# A minibinder interface on a Desulfurococcaceae nucleotide-binding protein

The surface covered by the binder on its target, a nucleotide-binding protein from Desulfurococcaceae, comprised two loops and an adjoining helical face rich in basic side chains. All structures and binding outcomes described here were predictions, with no experimental measurements behind them.

Target sequence: MGRVVLDTSVVAKSVLAPPRYLERDIYKREIETRQKIRVILSLLEKMNYKVFFPKAGIIEVASVLKRSGMPREHVLKVVESLNNTFIVIDEDVVYDKALEVALTTAPSGFDTYFLALALLTDSLLVTDDKGMANQARRLRLNVIFVRETSTEEIRAKLLGQ

Starting minibinder, 77 residues: GKKKAIEKAREVLEEAGGPFPPDLAEELIDMYEDYRAEGFSHEFAYDFAIEEAVLNGLDDQEYLDKLDEIFDELDAE

In silico complex, binder last:
């Protein structure tokens, strides 16, 4: 049974379409990235992965979705779904590791909790944020940086190939 | 209205050439209207609809811009 941490970028893109006004090449990349995220989520469910998520991350997701135009009631439904489907970890469980991460690579506050949680649970980290992916590599975490990972490589990593 | 928007979207897809699923025009308009009925913004709703069109092979900017106009007209109604 596999273990994964998804960051806010992956969760947000799972429920938001790319903005239509993005430059053509970027727009096409974002559509492709979102399709890869759909593949990832389908495989995580099919293979019965444990998905860990820091509690503070749920608040970050809620803020991102609201700013992107999602109605309050639908944001609350997403929050409920995350709480029901993910193994949500309180900050006090992650705090000591998060402090170590902050002092080692100095990531942003929210990034620190995602990275620390991945370390604590020995999980694969899935992100579409380049800064997060770079921090994960510096910490020697196994990471999927979605926009730069092919669908074939994603399948190989999640199916154990 | 909705019927006129579907007719216009169908014409855009025919001009673009395809092949497209036979009900794509109707699906795009239904998707947009469903999001709007649930309280989502115009921009939110059409971002999803345009993504669906692109995933079905409509990637020519000229025709995507024509779809944008159709959704803007629906919003104004």
């Amino acid at each position: 049974m596999g273990r994964v941490v998804l960051d806010t970028s992956v969760v947000a893109k799972s429920v938001l379409a790319p903005p239509r006004y993005l430059e053509r090449d970027i727009y096409k990349r974002e559509i492709e990235t979102r399709q890869k995220i759909r593949v990832i989520l389908s495989l995580l469910e099919k293979m019965n992965y444990k998905v860990f998520f820091p509690k503070a991350g749920i608040i970050e997701v809620a803020s991102v979705l609201k700013r992107s135009g999602m109605p309050r009631e639908h944001v609350l439904k997403v929050v409920e779904s995350l709480n029901n489907t993910f193994i949500v970890i309180d900050e006090d469980v992650v705090y000591d590791k998060a402090l170590e991460v902050a002092l080692t690579t100095a990531p942003s506050g929210f990034d620190t909790y995602f990275l620390a949680l991945a370390l604590l649970t020995d999980s694969l980290l899935v992100t579409d944020d380049k800064g997060m992916a770079n921090q994960a590599r510096r910490l020697r975490l196994n990471v999927i940086f979605v926009r730069e990972t092919s669908t074939e490589e994603i399948r190989a990593k999640l199916l154990g190939q | 209205g909705k019927k006129k928007a579907i007719e216009k979207a169908r014409e855009v897809l025919e001009e673009a050439g395809g092949p497209f699923p036979p009900d794509l025009a109707e699906e795009l308009i239904d998707m947009y209207e469903d999001y709007r009925a649930e309280g989502f913004s115009h921009e939110f709703a059409y971002d999803f609809a345009i993504e669906e069109a692109v995933l079905n092979g409509l990637d020519d900017q000229e025709y995507l811009d024509k779809l944008d106009e159709i959704f803007d007209e629906l919003d104004a109604e």

In the starting model, binder Phe40 and Phe44 lay against the target loop around Met70. The binder's third helix ran past the target loop from Leu16 to Arg20 and brought binder Glu51, Val54 and Leu55 onto the helix bearing target Ile31. From the fourth helix, binder Asp65 and Asp68 formed salt bridges with target Arg20.

Each mutant was made from, and compared with, the best design so far, termed the current lead. Below, residues belong to the binder unless assigned to the target.

## Contacts with the two target loops

Introduced into the starting binder, phenylalanine 40 to leucine was a setback for predicted binding. From its loop, Phe40 had rested against target Met70, Pro71 and His74, whereas leucine reached only the latter two. A backbone hydrogen bond from Asp59 to target Arg24 also disappeared. The broad aromatic ring probably covered this patch better than a smaller, branched side chain could.

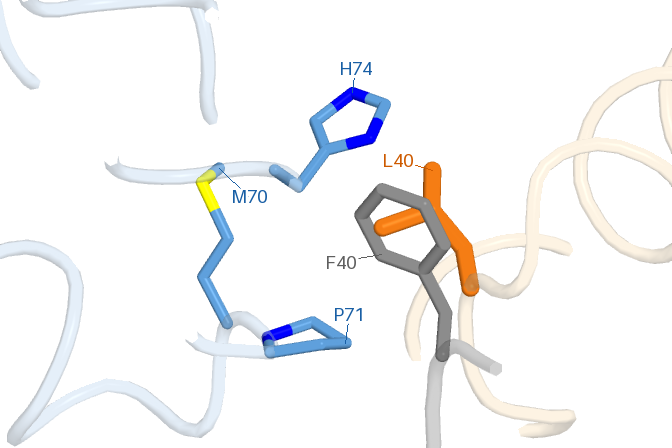
Phenylalanine 40 to leucine beside target Met70, Pro71 and His74, with the old side chain in gray, the new one in orange and target residues in blue. Each close-up shows one of several predicted models, with close polar atoms joined by dashes; the description keeps to bonds found in a majority of the models.

By the calculations, aspartate 47 to asparagine appeared to boost binding. This third-helix position kept its contact with target Pro19 and its hydrogen bond to the backbone of target Arg20, and now also met target Pro18. Elsewhere, Ser41 settled against target Gly69, their backbones joined by a hydrogen bond. A neutral amide may be easier to bury against prolines than a carboxylate. This mutant became the current lead.

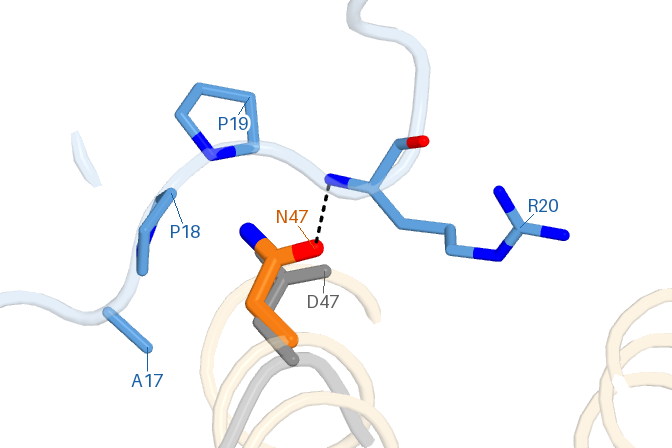
Aspartate 47 to asparagine, with target Ala17, Pro18, Pro19 and Arg20.

The paired change of phenylalanine 40 to methionine and phenylalanine 48 to tyrosine seemed to hurt modelled binding. In the third helix, Tyr48 preserved the packing against target Leu16 and Ala17 and added a hydrogen bond to the backbone of target Val15. New contacts also joined Glu43 to target Tyr21 and Phe44 to target Ser68. However, position 40 lost target Met70, Ser41 left target Gly69, and Asn47 left target Pro18. These losses may have outweighed the gains, although neither edit was tested alone.

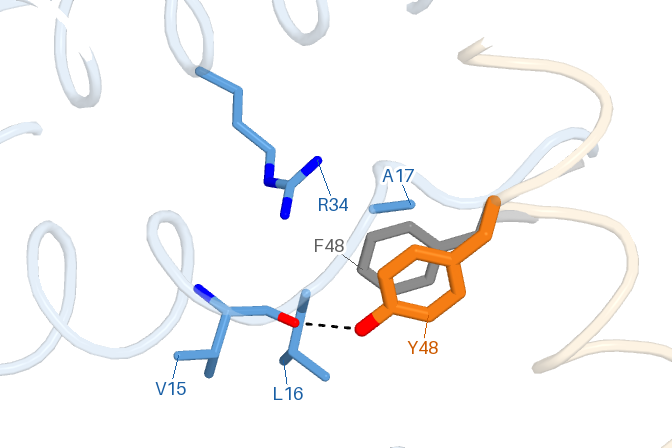
Phenylalanine 48 to tyrosine, with target Val15, Leu16, Ala17 and Arg34.

## The target's helical face

Placed in the current lead, leucine 55 to serine was a large setback for computed binding. Leucine had packed against target Ile31 and Gln35, which serine only grazed, and the contacts between Ser41 and target Gly69 were lost as well. A short polar side chain was probably unable to span the gap between the helices.

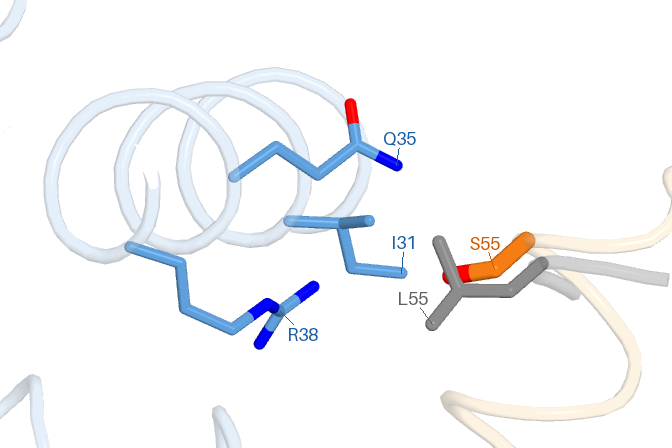
Leucine 55 to serine, with target Ile31, Gln35 and Arg38.

In the predictions, leucine 64 to aspartate appeared to compromise binding severely. Leu64, in the fourth helix, had made only glancing contact with target Arg20, while aspartate formed a salt bridge with target Arg24. The contacts therefore did not explain the result. One possibility is that leucine supported the binder's own helical packing.

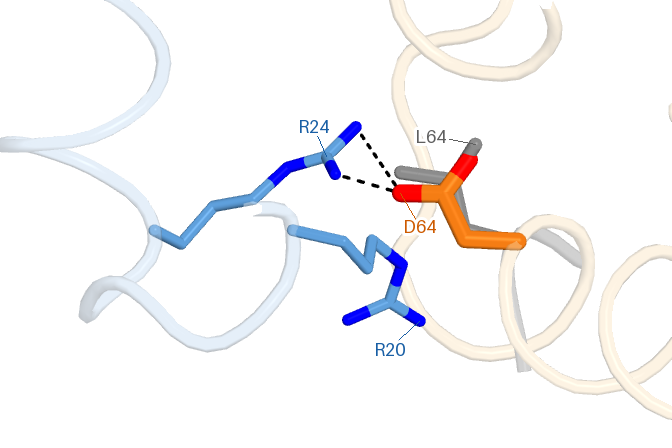
Leucine 64 to aspartate, with target Arg20 and Arg24.

The glutamate 51 to methionine change seemed to hurt predicted binding greatly. Glu51 had lain against target Ala17, Pro18, Ile31 and Arg34, forming a salt bridge with the arginine. The mutant could not be placed reliably on the target. Methionine offers comparable reach without a charge, which suggested that the carboxylate helped to position the third helix.

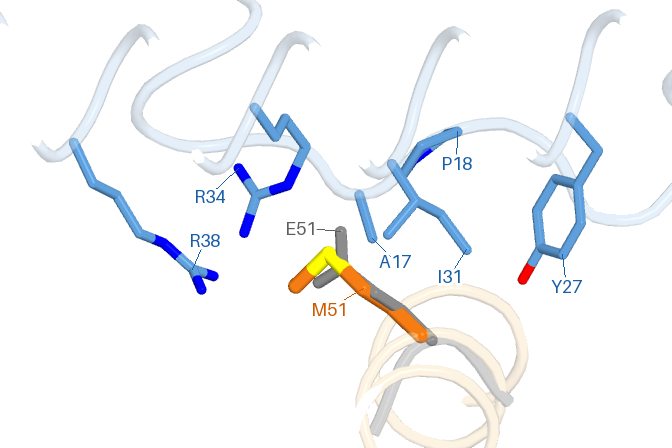
Glutamate 51 to methionine, laid onto the earlier design's pose, with target Ala17, Pro18, Tyr27, Ile31, Arg34 and Arg38.

## Around the target's Arg20 loop

Introduced together, serine 41 to glutamate, phenylalanine 48 to valine and isoleucine 50 to glutamine were a major setback for expected binding. Ser41 had engaged target Gly69, Phe48 had covered target Leu16 and Ala17, and Ile50 had met target Arg20 and Tyr27. No dependable arrangement of the complex emerged, so the loss could not be traced to a particular contact or edit.

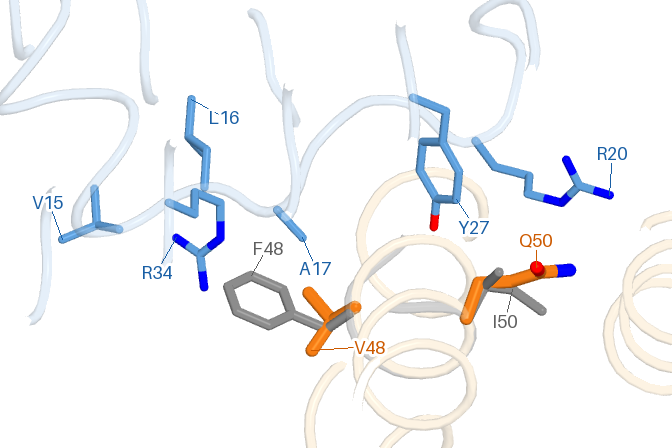
Phenylalanine 48 to valine and isoleucine 50 to glutamine, laid onto the earlier design's pose, with target Val15, Leu16, Ala17, Arg20, Tyr27 and Arg34.

As modelled, valine 12 to leucine with asparagine 47 to aspartate appeared to compromise binding. Position 12, in the first helix, had no persistent target contact in either form. With aspartate restored, position 47 lost target Pro18 and Ser41 parted from target Gly69. This reversed the earlier gains and supported a preference for the amide, though an indirect effect of Leu12 remained possible.

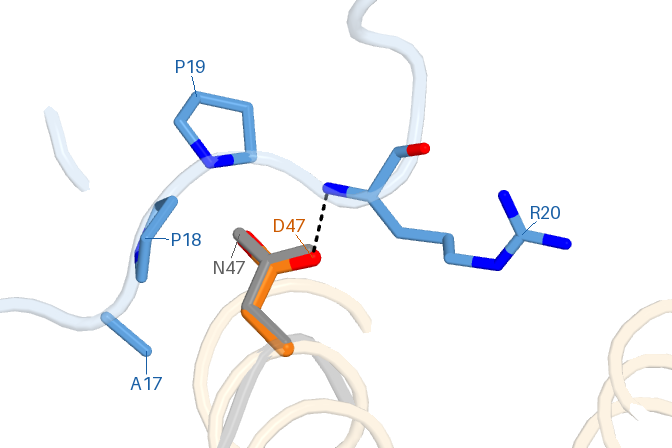
Asparagine 47 to aspartate, with target Ala17, Pro18, Pro19 and Arg20.

The combined change of phenylalanine 48 to serine and glutamine 61 to glutamate seemed to help predicted binding. Serine gave up the ring's packing on target Leu16 and Ala17, merely brushing the alanine, and Ile50 lost target Tyr27. In the fourth helix, however, Glu61 formed salt bridges with target Arg20 and Arg24, where glutamine had scarcely reached the former. Better charge pairing plausibly outweighed the lost packing, but the edits were not separated. Both joined Asn47 in the current lead.

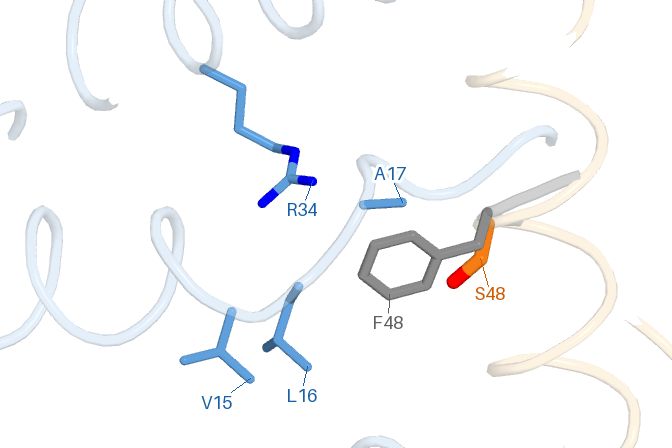
Phenylalanine 48 to serine, with target Val15, Leu16, Ala17 and Arg34.

## The flanks of the interface

Added to this lead, leucine 55 to valine, aspartate 60 to tyrosine and glutamate 61 to methionine were a setback for modelled binding. The shorter valine hardly reached target Ile31 and Gln35. Loop residue Asp60 had been in marginal contact with target Arg24, and tyrosine found no stable partner. Met61 lay against target Arg24 but could form neither of the glutamate's salt bridges. Losses of packing and of charge pairing may both have contributed.

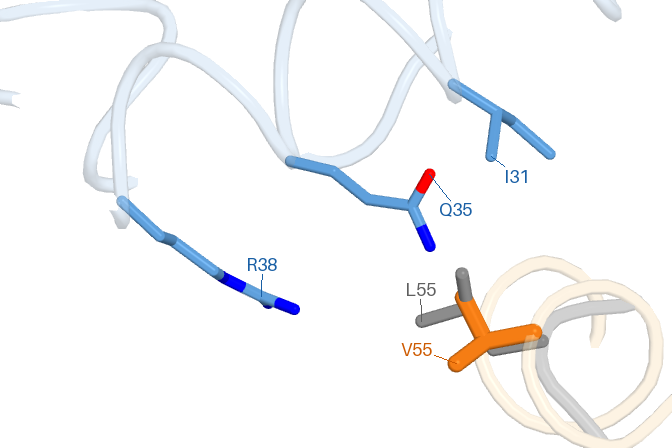
Leucine 55 to valine, with target Ile31, Gln35 and Arg38.

By the calculations, phenylalanine 40 to lysine appeared to compromise binding sharply. Whereas the ring had sat on target Met70, Pro71 and His74, the lysine mutant had no well-defined position on the target. A flexible, charged side chain was presumably a poorer match for this largely nonpolar patch than even leucine had been.

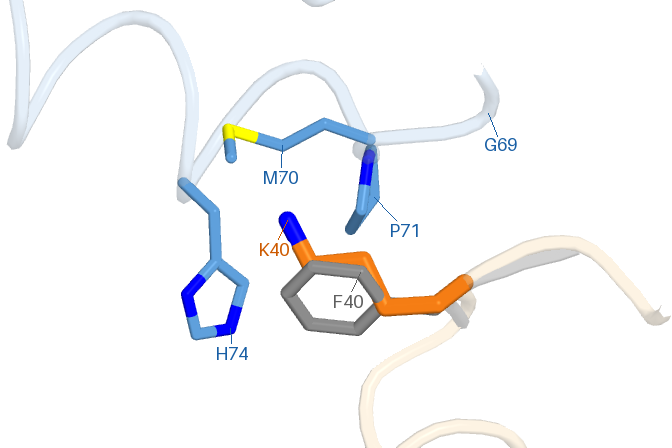
Phenylalanine 40 to lysine, laid onto the earlier design's pose, with target Gly69, Met70, Pro71 and His74.

## The site beside target Arg34

Introduced as a set, glutamate 38 to glutamine, phenylalanine 40 to leucine and glutamate 51 to methionine were a large setback for predicted binding. Glu38, in the second helix, had only skimmed target Pro71 and His74, on which Phe40 packed. Glu51 by now formed salt bridges with both target Arg34 and Arg38. The complex could not be modelled with confidence, consistent with the earlier single edits at positions 40 and 51, and the effect of Gln38 remained unknown.

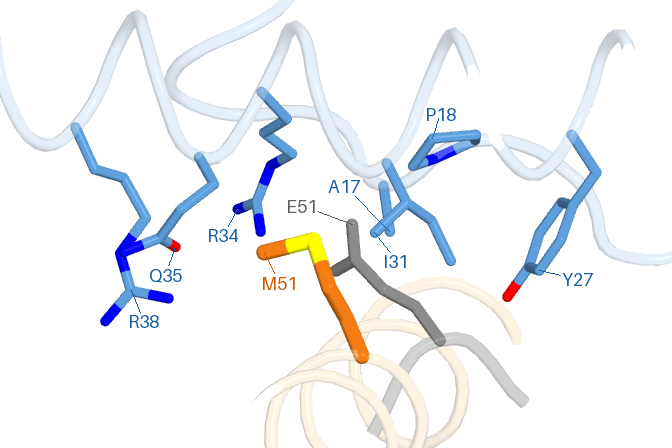
Glutamate 51 to methionine, with target Ala17, Pro18, Tyr27, Ile31, Arg34, Gln35 and Arg38.

In the predictions, glutamate 51 to glutamine with aspartate 60 to asparagine appeared to weaken binding. Gln51 still touched target Ala17, Ile31 and Arg34, but lost target Pro18 and both salt bridges. Asn60 lacked the aspartate's faint contact with target Arg24. Retaining a polar group of similar shape may explain why the decline was milder than with methionine, although the removal of either charge could have mattered.

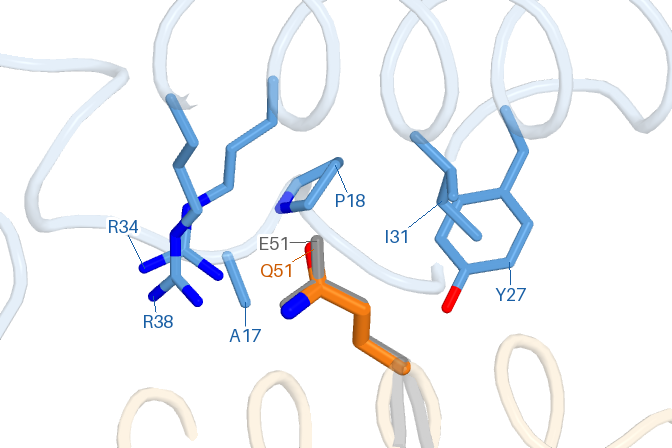
Glutamate 51 to glutamine, with target Ala17, Pro18, Tyr27, Ile31, Arg34 and Arg38.

The joint change of glutamate 38 to aspartate, glutamate 51 to aspartate and aspartate 68 to alanine seemed to hurt computed binding badly. No trustworthy placement was obtained. Position 38 had been peripheral, but alanine removed a carboxylate that had paired with target Arg20, and the shorter Asp51 may have been unable to reach target Arg34 and Arg38. The individual costs could not be distinguished.

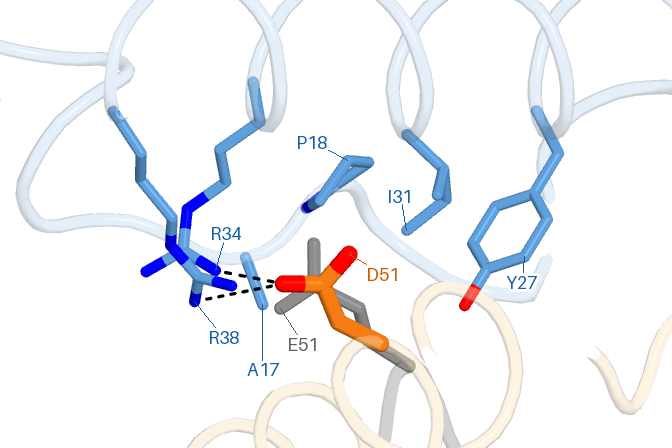
Glutamate 51 to aspartate, with target Ala17, Pro18, Tyr27, Ile31, Arg34 and Arg38.

## Along the binder's third and fourth helices

Introduced into the current lead, tyrosine 63 to histidine was neutral for predicted binding. Neither ring made lasting contact with the target from this fourth-helix position, which probably accounted for the tolerance. The edit was not carried forward.

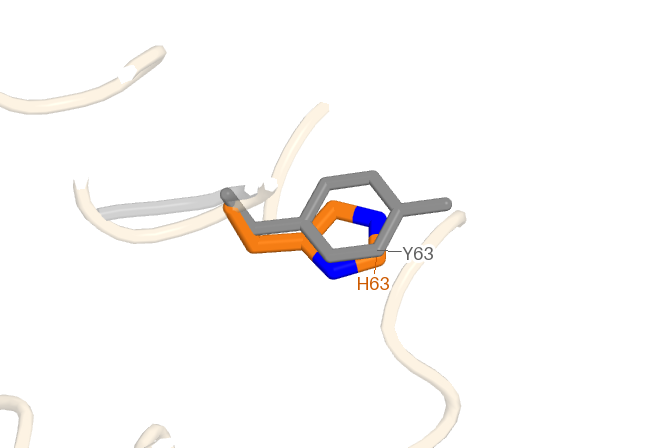
Tyrosine 63 to histidine, with no target residue close enough to be drawn.

As modelled, tyrosine 46 to leucine, asparagine 47 to aspartate and leucine 55 to glutamate together appeared to be neutral. Leu46 packed against target Arg20 as tyrosine had, and Asp47 this time retained target Pro18. Glu55 exchanged the packing on target Ile31 and Gln35 for a salt bridge with target Arg38, while Glu51 lost its own bridge to that arginine. An ion pair had thus moved from one residue to another. Opposing effects may have cancelled, and the current lead was kept.

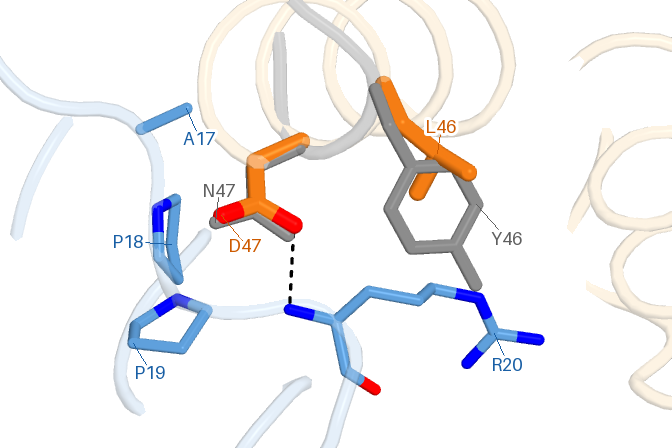
Asparagine 47 to aspartate and tyrosine 46 to leucine, with target Ala17, Pro18, Pro19 and Arg20.

The change of asparagine 47 to aspartate alongside leucine 55 to methionine seemed to hurt expected binding. Asp47 lost target Pro18, and Met55 kept target Gln35 but not target Ile31. A new hydrogen bond from Glu38 to target His74 apparently did not compensate for the thinner packing along the third helix.

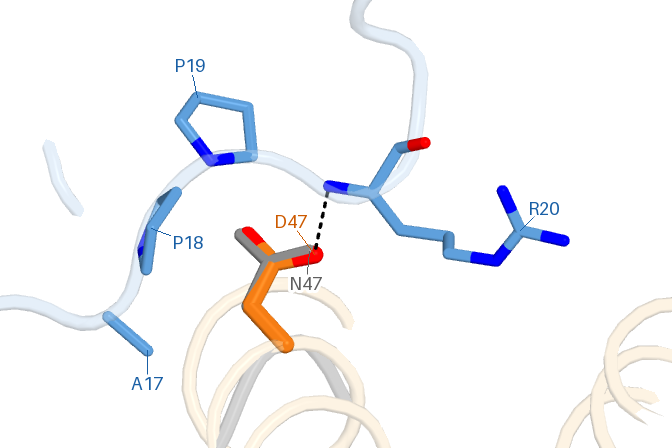
Asparagine 47 to aspartate, shown beside target Ala17, Pro18, Pro19 and Arg20.

By the calculations, glutamate 43 to asparagine, tyrosine 46 to lysine and isoleucine 50 to alanine together appeared to boost binding. Asn43 gave up a marginal contact with target Tyr21. Lys46 only grazed target Arg20, on which tyrosine had packed, while Ala50 still lay against it. Asn47 gained target Ala17, but Glu51 lost target Pro18, Leu55 lost target Ile31, and Asp59 lost its backbone hydrogen bond to target Arg24. These contacts did not readily explain the improvement, although less bulk beside target Arg20 may have let the helix settle differently. All three edits entered the current lead.

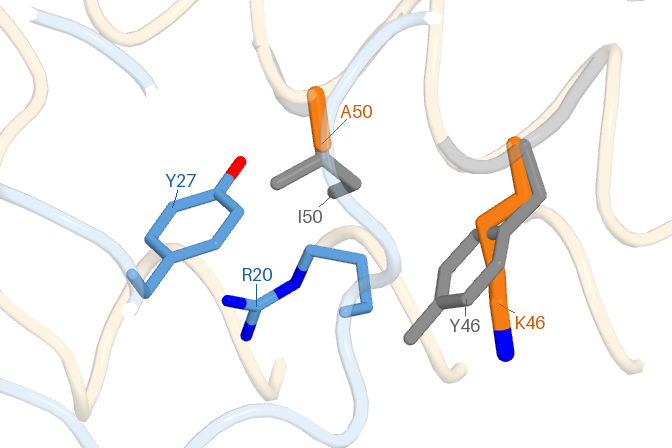
Isoleucine 50 to alanine and tyrosine 46 to lysine, with target Arg20 and Tyr27.

## The interface as a whole

This last mutant was the best design overall, with a confidently modelled interface and far better predicted binding than the starting binder. It carried Asn43, Lys46, Asn47, Ser48, Ala50 and Glu61.

Final sequence: GKKKAIEKAREVLEEAGGPFPPDLAEELIDMYEDYRAEGFSHNFAKNSAAEEAVLNGLDDEEYLDKLDEIFDELDAE

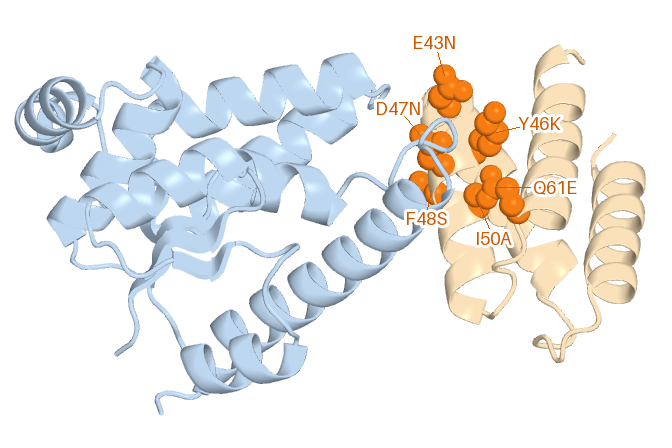
The whole final complex, with the target in pale blue, the binder in pale orange and side chains that differ from the start as orange spheres.

The predictions favored a binder that combined close loop packing with well-placed acidic groups. At the target's Met70 loop, they preferred phenylalanine at position 40, accompanied by Phe44 and the backbone hydrogen bond from Ser41. Against target Pro18 and Pro19, they preferred neutral asparagine at position 47. The target's arginines were best served by glutamate at position 51, facing target Arg34 and Arg38, and by Glu61, Asp65 and Asp68 around target Arg20, although these last three were never tested singly. Leucine suited position 55, with glutamate tolerated in one combination, and small residues at positions 48 and 50 were accommodated alongside other edits.

The predictions disfavored replacing the ring at position 40, particularly with lysine, and shortening the side chain at position 55. Every mutant that altered the charge or length of Glu51 also fared worse. Added negative charge was not sufficient in itself, since aspartate in place of Leu64 gained a salt bridge yet greatly reduced predicted binding.